The target was an endonuclease NucS C-terminal domain-containing protein from Actinomycetes.

Target sequence: MKDGVEAHLQALLAEHVQLLGEGYTLIRREYMTAIGPVDLLCRDERGGCVAVEIKRRGEIDGVEQLTRYLELLNRDSVLAPVKGVFAAQQIKPQARTLATDRGIRCLTLDYDKMRGMDNDEYRLF

Starting minibinder sequence: NPLLRRLARLYKRYVSAAAHYGKVLAEMGKLAAEIKAAGGKDEELIRKFKLDKMEAQNLFDLMGRLIPKMQRVIRRLMQ

The predicted pose of the binder on its target:
């Protein structure tokens, strides 16, 4: 279960998918798989699918979870090939190494900057 | 007035989503014609169409969520 900041980061990133890269668009938030929902499913600038895992603290278990999602998503001929982005406020060195070894891109999120992009709706509650 | 700022922001989100929705629907129309011209056998065009449809459904759902949010802000402004 996501805490309030993680849920807010997911909502903000879904609203501002260009933070993932120029030309990115959103297919769906909480895209359901056999093992649970992927935080975001997107298309990159070339139309290819990208699965995004979002954390406050980016640790190895988050990378492992994204890896399992990617394995399942890449079995779907409509979606494949699916690339991964591991997005977090802080990414632990072990998690960054593991993600990089698996071809998963790491993205550091700046919550304060992201909150400023849509501050009236996402101000402190 | 913070309610007016919230309404303006919600409206901008709605307009942006609606514009994107229209663009995706137009692309789907072009793909449908291309798929028909290819005899319904071009699997890459069919895949692109299916992905566009998923994206369009997400945009439609977003617009559906924004409308009641704007209505609630308008009602508060009228009080």
């Amino acid at each position: 279960m996501k805490d309030g900041v993680e849920a807010h980061l997911q909502a903000l990133l879904a609203e501002h998918v260009q933070l993932l890269g120029e030309g990115y668009t959103l297919i769906r938030r909480e895209y359901m798989t056999a093992i649970g929902p992927v935080d975001l499913l997107c298309r990159d600038e070339r139309g290819g699918c990208v699965a995004v895992e979002i954390k406050r603290r980016g640790e190895i278990d988050g990378v492992e979870q994204l890896t399992r999602y990617l394995e399942l998503l890449n079995r779907d001929s409509v979606l494949a090939p699916v690339k991964g982005v591991f997005a977090a406020q802080q990414i632990k060195p072990q998690a960054r190494t593991l993600a990089t070894d698996r071809g998963i891109r790491c993205l550091t999120l700046d919550y304060d900057k992201m909150r400023g992009m849509d501050n009236d709706e996402y101000r402190l509650f | 007035n913070p309610l007016l700022r919230r309404l303006a922001r919600l409206y901008k989100r709605y307009v942006s989503a609606a514009a994107h929705y229209g663009k995706v629907l137009a692309e789907m129309g072009k793909l449908a014609a291309e798929i028909k011209a290819a005899g319904g056998k071009d699997e890459e065009l069919i895949r692109k169409f299916k992905l566009d449809k998923m994206e369009a459904q997400n945009l439609f759902d977003l617009m559906g969520r924004l409308i009641p949010k704007m209505q609630r802000v308008i009602r508060r402004l009228m009080q």

All structures here were modelled, and their effects on binding were computed rather than measured.

The first variant, H20D/N58S, was expected to be a much weaker binder than the starting design, which remained the parent. In that design, H20 on the binder's first helix rested against target T25, and N58 on the second helix against target I27, both strand residues. The variant could not be placed reliably on the target. Shortening either side chain, or introducing a carboxylate beside T25, might have weakened this packing, but the two replacements could not be judged separately.

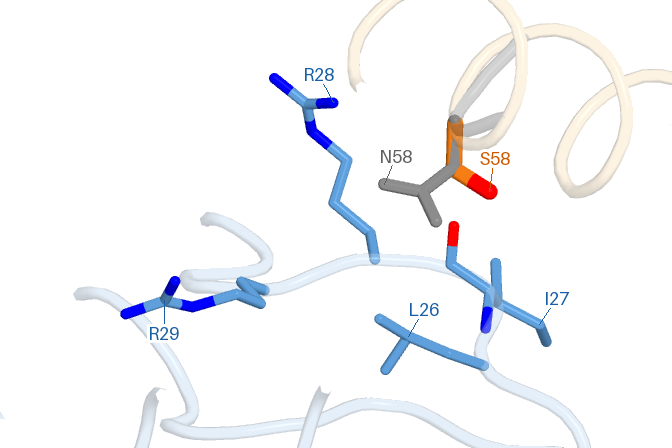
N58S is overlaid on the parent's pose near target L26, I27, R28 and R29, with the old side chain in gray, the new one in orange and target residues in blue. Throughout, dashed lines are the polar contacts of just the one model drawn; a bond that most other predictions lack is treated as absent in the text.

L51D/N58Y also brought a large predicted loss. Binder L51 had nestled among target R43, C49 and V78, and the variant had no dependable binding mode. Aspartate would be costly to strip of water in such a spot, while tyrosine might have been too bulky where N58 met target I27. Either could have been responsible.

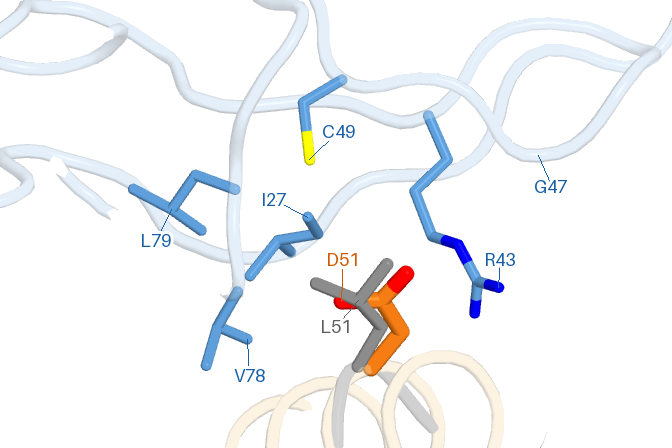
L51D is superimposed on the parent's pose among target I27, R43, C49, V78 and L79.

R47A/E55P was predicted to destabilize the complex. In the parent, R47 hydrogen-bonded to the backbone of target V78, L79 and A80, while E55 made a hydrogen bond to target T25 and a salt bridge to target R43. The alanine kept only the packing against V78, and the proline lay against target I27. The binder shifted, and its R6 and R13 found new polar contacts with target D118. Lost polar bonds and the strain of a proline within the second helix were both plausible costs.

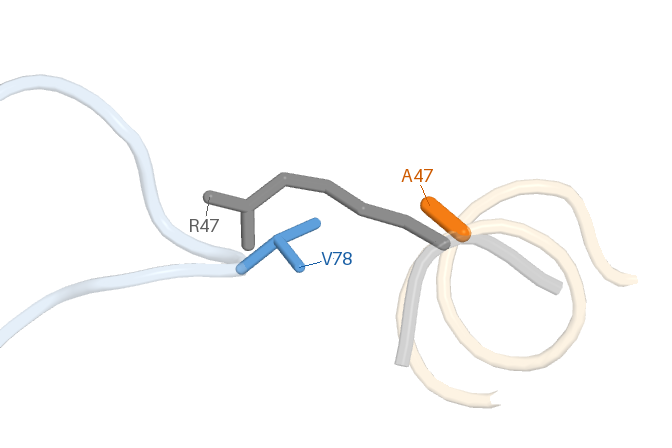
R47A is shown beside target V78, with the parent overlaid on the variant's pose.

The single replacement L51Q was expected to reduce affinity sharply. The leucine's seat against target R43, C49 and V78 gave way to no well-defined complex. Glutamine is uncharged and comfortable in a helix, so the result suggested that polarity alone was poorly tolerated here.

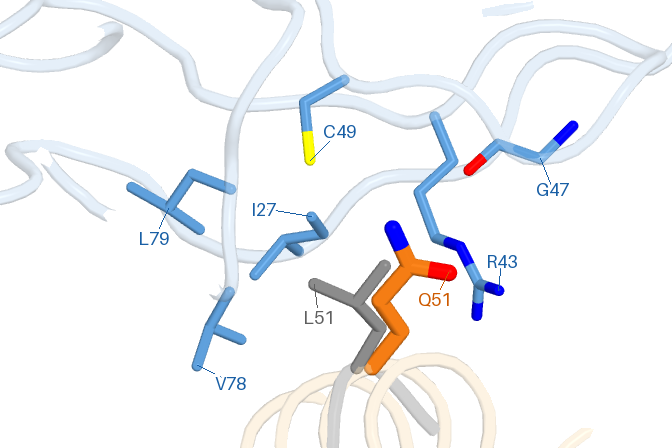
L51Q is placed on the parent's pose near target I27, R43, C49, V78 and L79.

E27Q left predicted affinity essentially unchanged and was not kept. This position on the binder's first helix had no persistent contact with the target as either glutamate or glutamine, so its charge apparently mattered little.

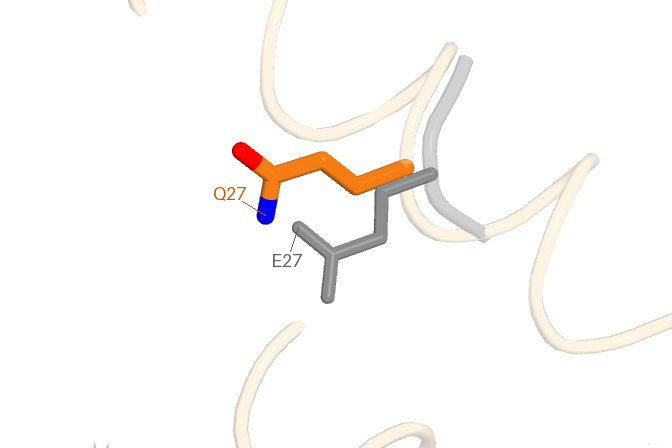
E27Q is shown on the binder, with no target residue near enough to draw.

R47P/E55A was predicted to bind about as well as the parent, which stayed in place. P47 still lay against target V78 but lacked the arginine's backbone hydrogen bonds. A55 gave up the bonds to target T25 and R43 and only grazed L26 and I27. The binder moved, bringing its R13 to target H16 and the backbone of E15, and its H20 to target G23, which may have compensated. Since R47A/E55P had removed the same polar side chains, its loss now seemed more likely to reflect the residues put in, perhaps the proline at 55.

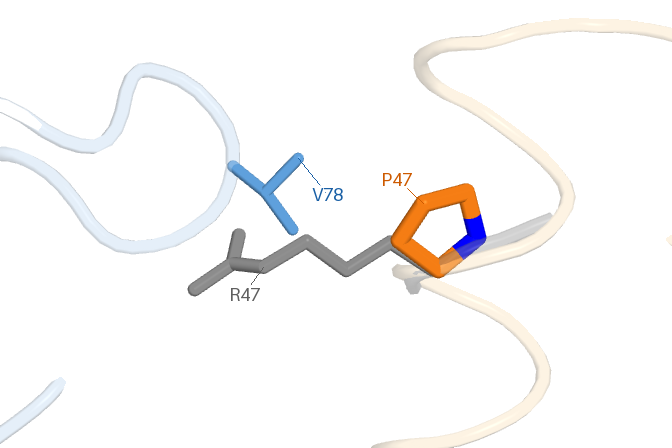
R47P appears next to target V78, with the parent superimposed on the variant's pose.

R13E was predicted to destabilize the complex severely. R13, on the binder's first helix, had leaned on target E15 and formed a salt bridge with it. The glutamate made no lasting contact, and the salt bridge from binder D61 to target R28 disappeared as well. The simplest reading was that reversing the charge turned attraction to E15 into repulsion.

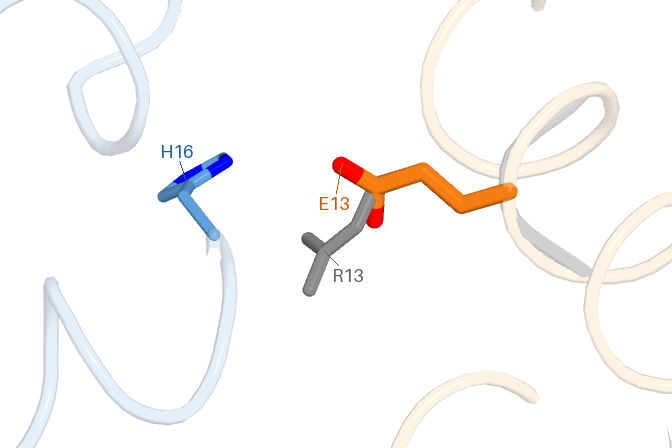
R13E is drawn near target H16, with the parent overlaid on the variant's pose.

With L51E came another large predicted loss. No reliable arrangement replaced the one in which the leucine met target R43, C49 and V78. Glutamate might in principle have paired with R43, but it fared as poorly as glutamine, reinforcing the inference that this site needed nonpolar packing.

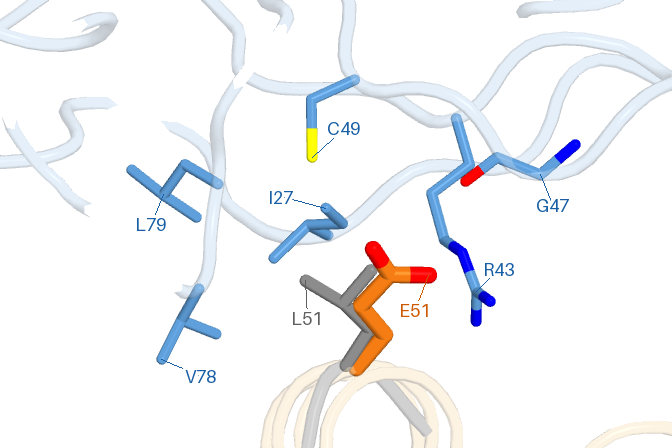
L51E is laid onto the parent's pose among target I27, R43, C49, V78 and L79.

N58L was expected to make a far weaker binder. The asparagine had sat against target I27, whereas the leucine variant could not be docked with any certainty. A hydrophobic neighbour was evidently no guarantee that leucine would suit. Its branched end may have fitted poorly against the strand, or the site may have needed a polar group.

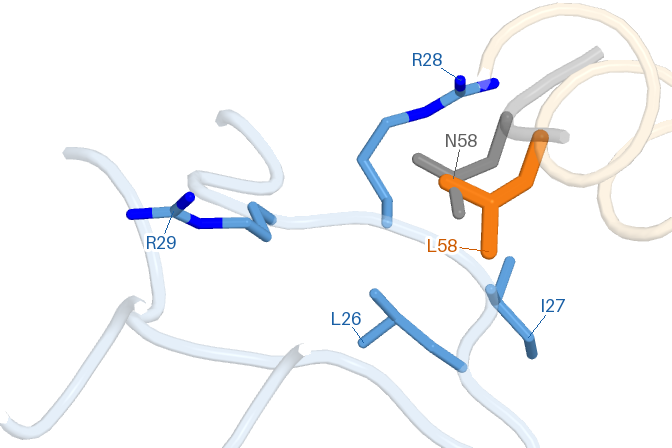
N58L is shown alongside target L26, I27, R28 and R29.

K48M was expected to enhance affinity greatly, and this variant became the parent. On the second helix, K48 had only brushed target R43, and M48 only brushed target V78. The binder settled differently, however. Its R13 gained a hydrogen bond to the backbone of target E15, its H20 reached target G23, and its E44 hydrogen-bonded to target S77, while its R47 let go of the backbone of target V78 and L79. Removing a positive charge near R43 and offering a nonpolar side chain to V78 may have favored the new position, although such light contacts did not explain the size of the gain.

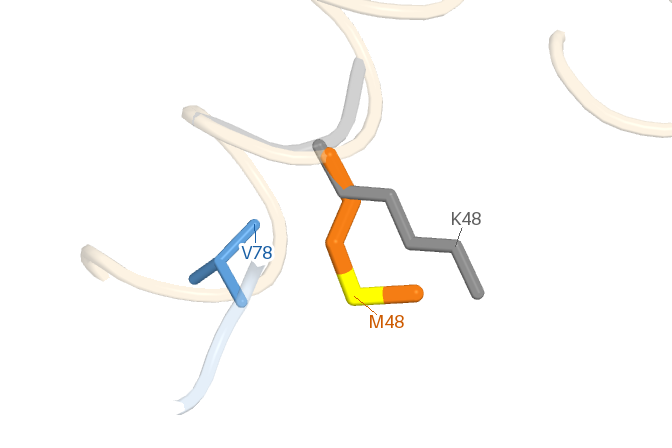
K48M is shown beside target V78, with the previous parent overlaid on the variant's pose.

E44K/N58S gave a predicted gain and was carried forward along with K48M. E44 had hydrogen-bonded to target S77 and touched V78, whereas K44 simply rested on S77. In the parent, N58 hydrogen-bonded to the backbone of target L26 and I27, and serine kept the I27 bond and the packing against L26. Binder L51 and E55 gained contact with target I27, and binder M54 with target Y31.

A smaller polar residue at 58 may have let the helix sit closer to the strand, consistent with the poor showing of the leucine and tyrosine variants, but neither replacement was tested alone. The presence of N58S here also cast suspicion on H20D in the first variant, although the parent had changed since then.

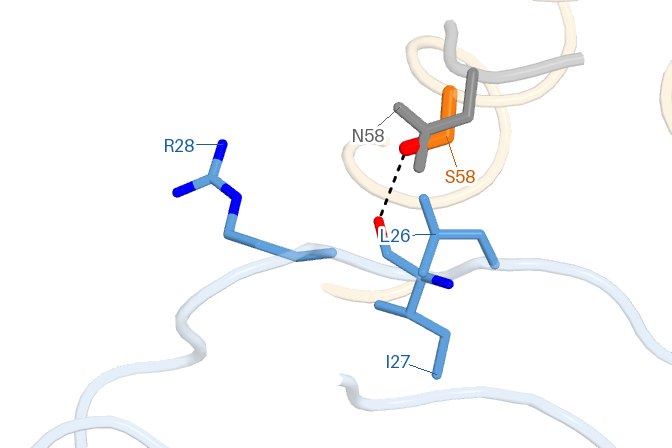
N58S is drawn with target L26, I27 and R28.

K44R made no appreciable difference to predicted affinity, so lysine was retained. Where K44 had rested on target S77, the arginine skimmed S77 and V78. The two long, positive side chains seemed interchangeable beside this loop, suggesting that the exact packing contributed little.

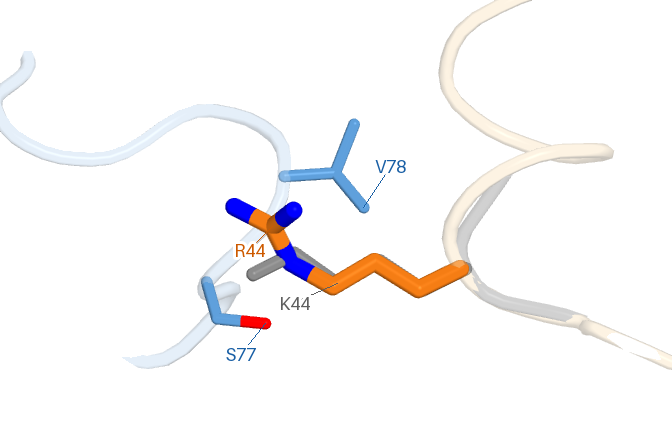
K44R appears beside target S77 and V78.

E55T/R76H was expected to reduce affinity substantially. Binder E55 had hydrogen-bonded to target T25, lain against I27 and formed a salt bridge with R43, but threonine scarcely reached T25, L26 and I27. Near the end of the same helix, R76 had paired with target E121, and the histidine lay against target F125 instead. New contacts from binder L3 to target F125 and binder R9 to target D120 did not make up the difference. The lost salt bridges were a likely cost, but E55 could not be singled out, particularly as an earlier variant containing E55A had been tolerated.

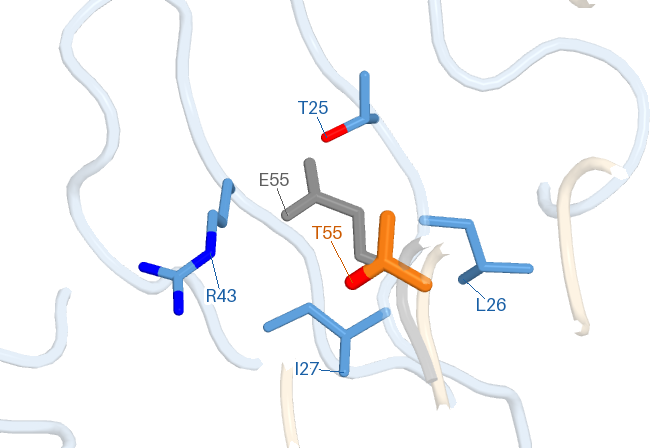
E55T is shown with target T25, L26, I27 and R43.

For L3I/L10K, the predicted loss was large. Neither leucine on the first helix had engaged the target consistently. In the variant, I3 met target F125 and K10 hydrogen-bonded to the backbone of target L124. The binder shifted, its R13 lost both bonds to target E15, and its H20 left target G23. New contacts at the target's C-terminus thus appeared a poor trade for the established ones. Lysine might also have disturbed packing between the binder's helices, though its effect was not isolated.

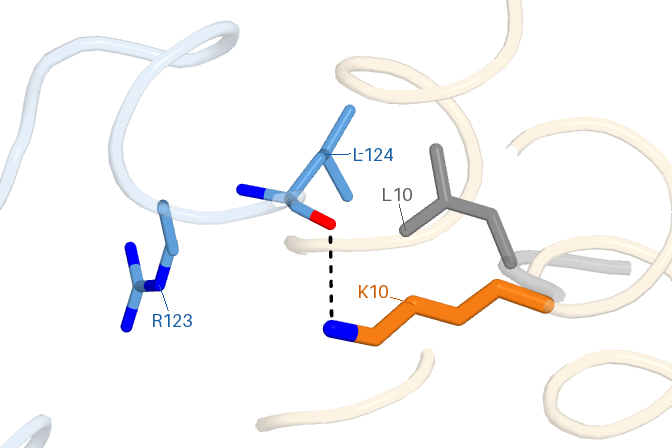
L10K is drawn near target R123 and L124, with the parent superimposed on the variant's pose.

K44Q/M54R was predicted to destabilize the complex strongly. K44 had touched target S77, M54 had spread across target I27, R28 and Y31, and the variant had no convincing bound position. M54R was the likelier cause, since it put a positive charge on a largely nonpolar patch next to R28, but a contribution from K44Q could not be excluded.

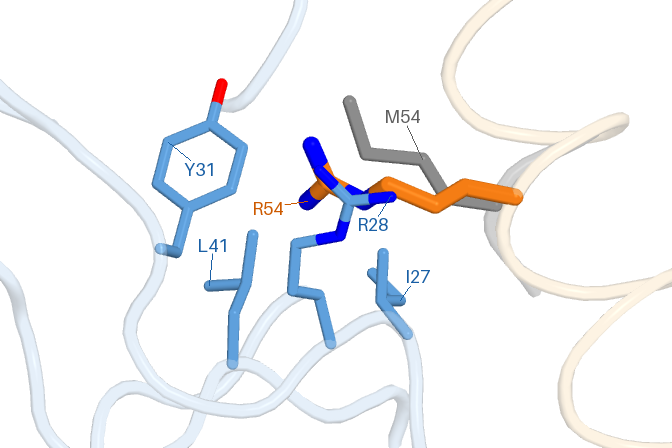
M54R is overlaid on the parent's pose near target I27, R28, Y31 and L41.

R6L/L51M was expected to be a much weaker binder. R6 had made only glancing contact with target D120, and the leucine made none that persisted. M51 preserved the contacts that L51 had with target I27 and L79 and added Y31, so the local packing did not account for the loss. As with L3I/L10K, the binder shifted, separating its R13 from target E15 and its H20 from target G23. The longer methionine might have displaced the helix, or removing R6 might have weakened attraction to the acidic stretch around D120.

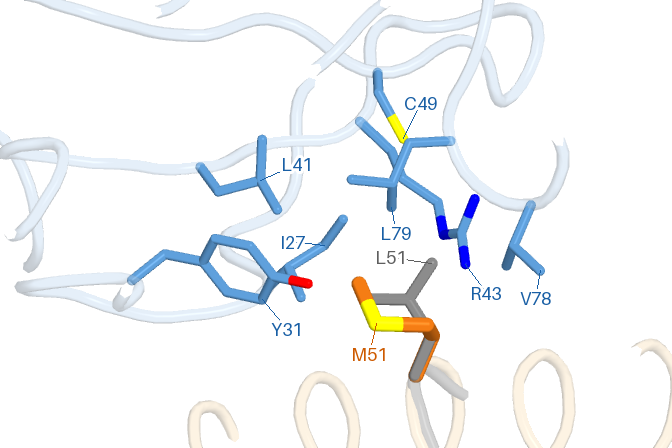
L51M is shown among target I27, Y31, R43, V78 and L79.

F60K was predicted neither to stabilize nor to destabilize the complex appreciably, and it was not adopted. Although position 60 lay on the binder's second helix, neither side chain made sustained contact with the target, which probably explained why so drastic a chemical change was tolerated.

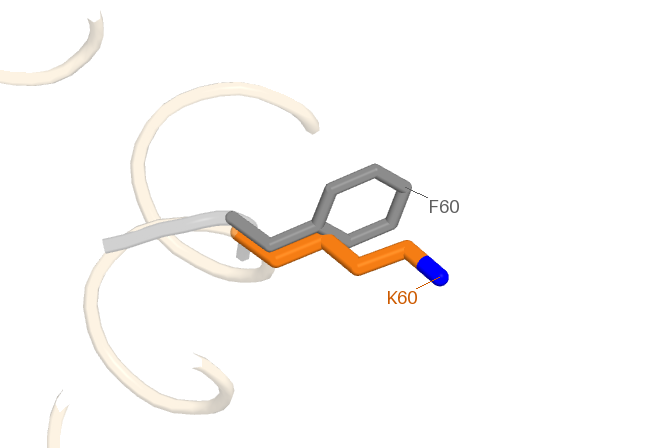
F60K is shown on the binder, with no target residue within drawing distance.

The best design overall carried E44K/K48M/N58S. It had a confidently modelled interface and was expected to be a much stronger binder than the starting design.

Final sequence: NPLLRRLARLYKRYVSAAAHYGKVLAEMGKLAAEIKAAGGKDEKLIRMFKLDKMEAQSLFDLMGRLIPKMQRVIRRLMQ

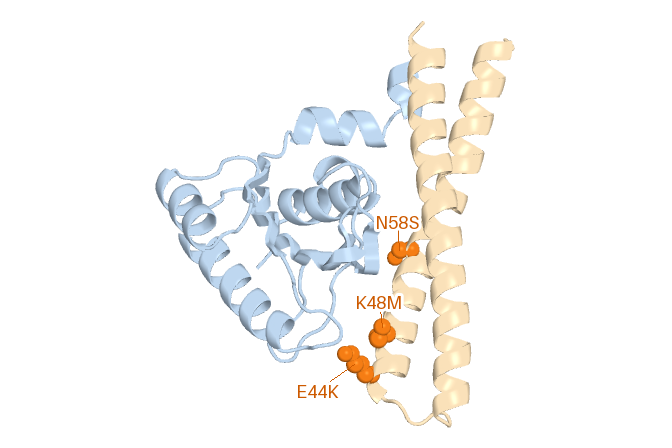
The whole final complex is shown with the target in pale blue, the binder in pale orange and the side chains of E44K/K48M/N58S as orange spheres.

Taken together, the predictions favored a nonpolar centre on the binder's second helix, with L51 against target I27 and L79, M54 across target I27, R28 and Y31, and M48 beside target V78. Single replacements supported leucine over polar residues at 51 and methionine over lysine at 48. At binder position 58, the preference appeared to be for a small polar side chain able to hydrogen-bond to the strand backbone at target I27. Binder H20 and L59 covered target T25 nearby.

Around that centre, the favored design matched the target's charges. Binder R13, R65 and K69 paired with target E15, binder R47 with target D76, and binder R76 with target E121, while binder D52 and E55 met target R43. Of these, only R13 was tested alone, and R47 and E55 could be replaced together in one early variant without a predicted loss. Binder position 44 accepted lysine or arginine, and positions 27 and 60 tolerated the replacements tried. The predictions argued against polar or acidic residues at 51, a negative charge at 13, bulky hydrophobic residues at 58 and, less certainly, arginine at 54, aspartate at 20 or proline at 55. They also disfavored variants that added contacts elsewhere while pulling the first helix away from target E15 and G23.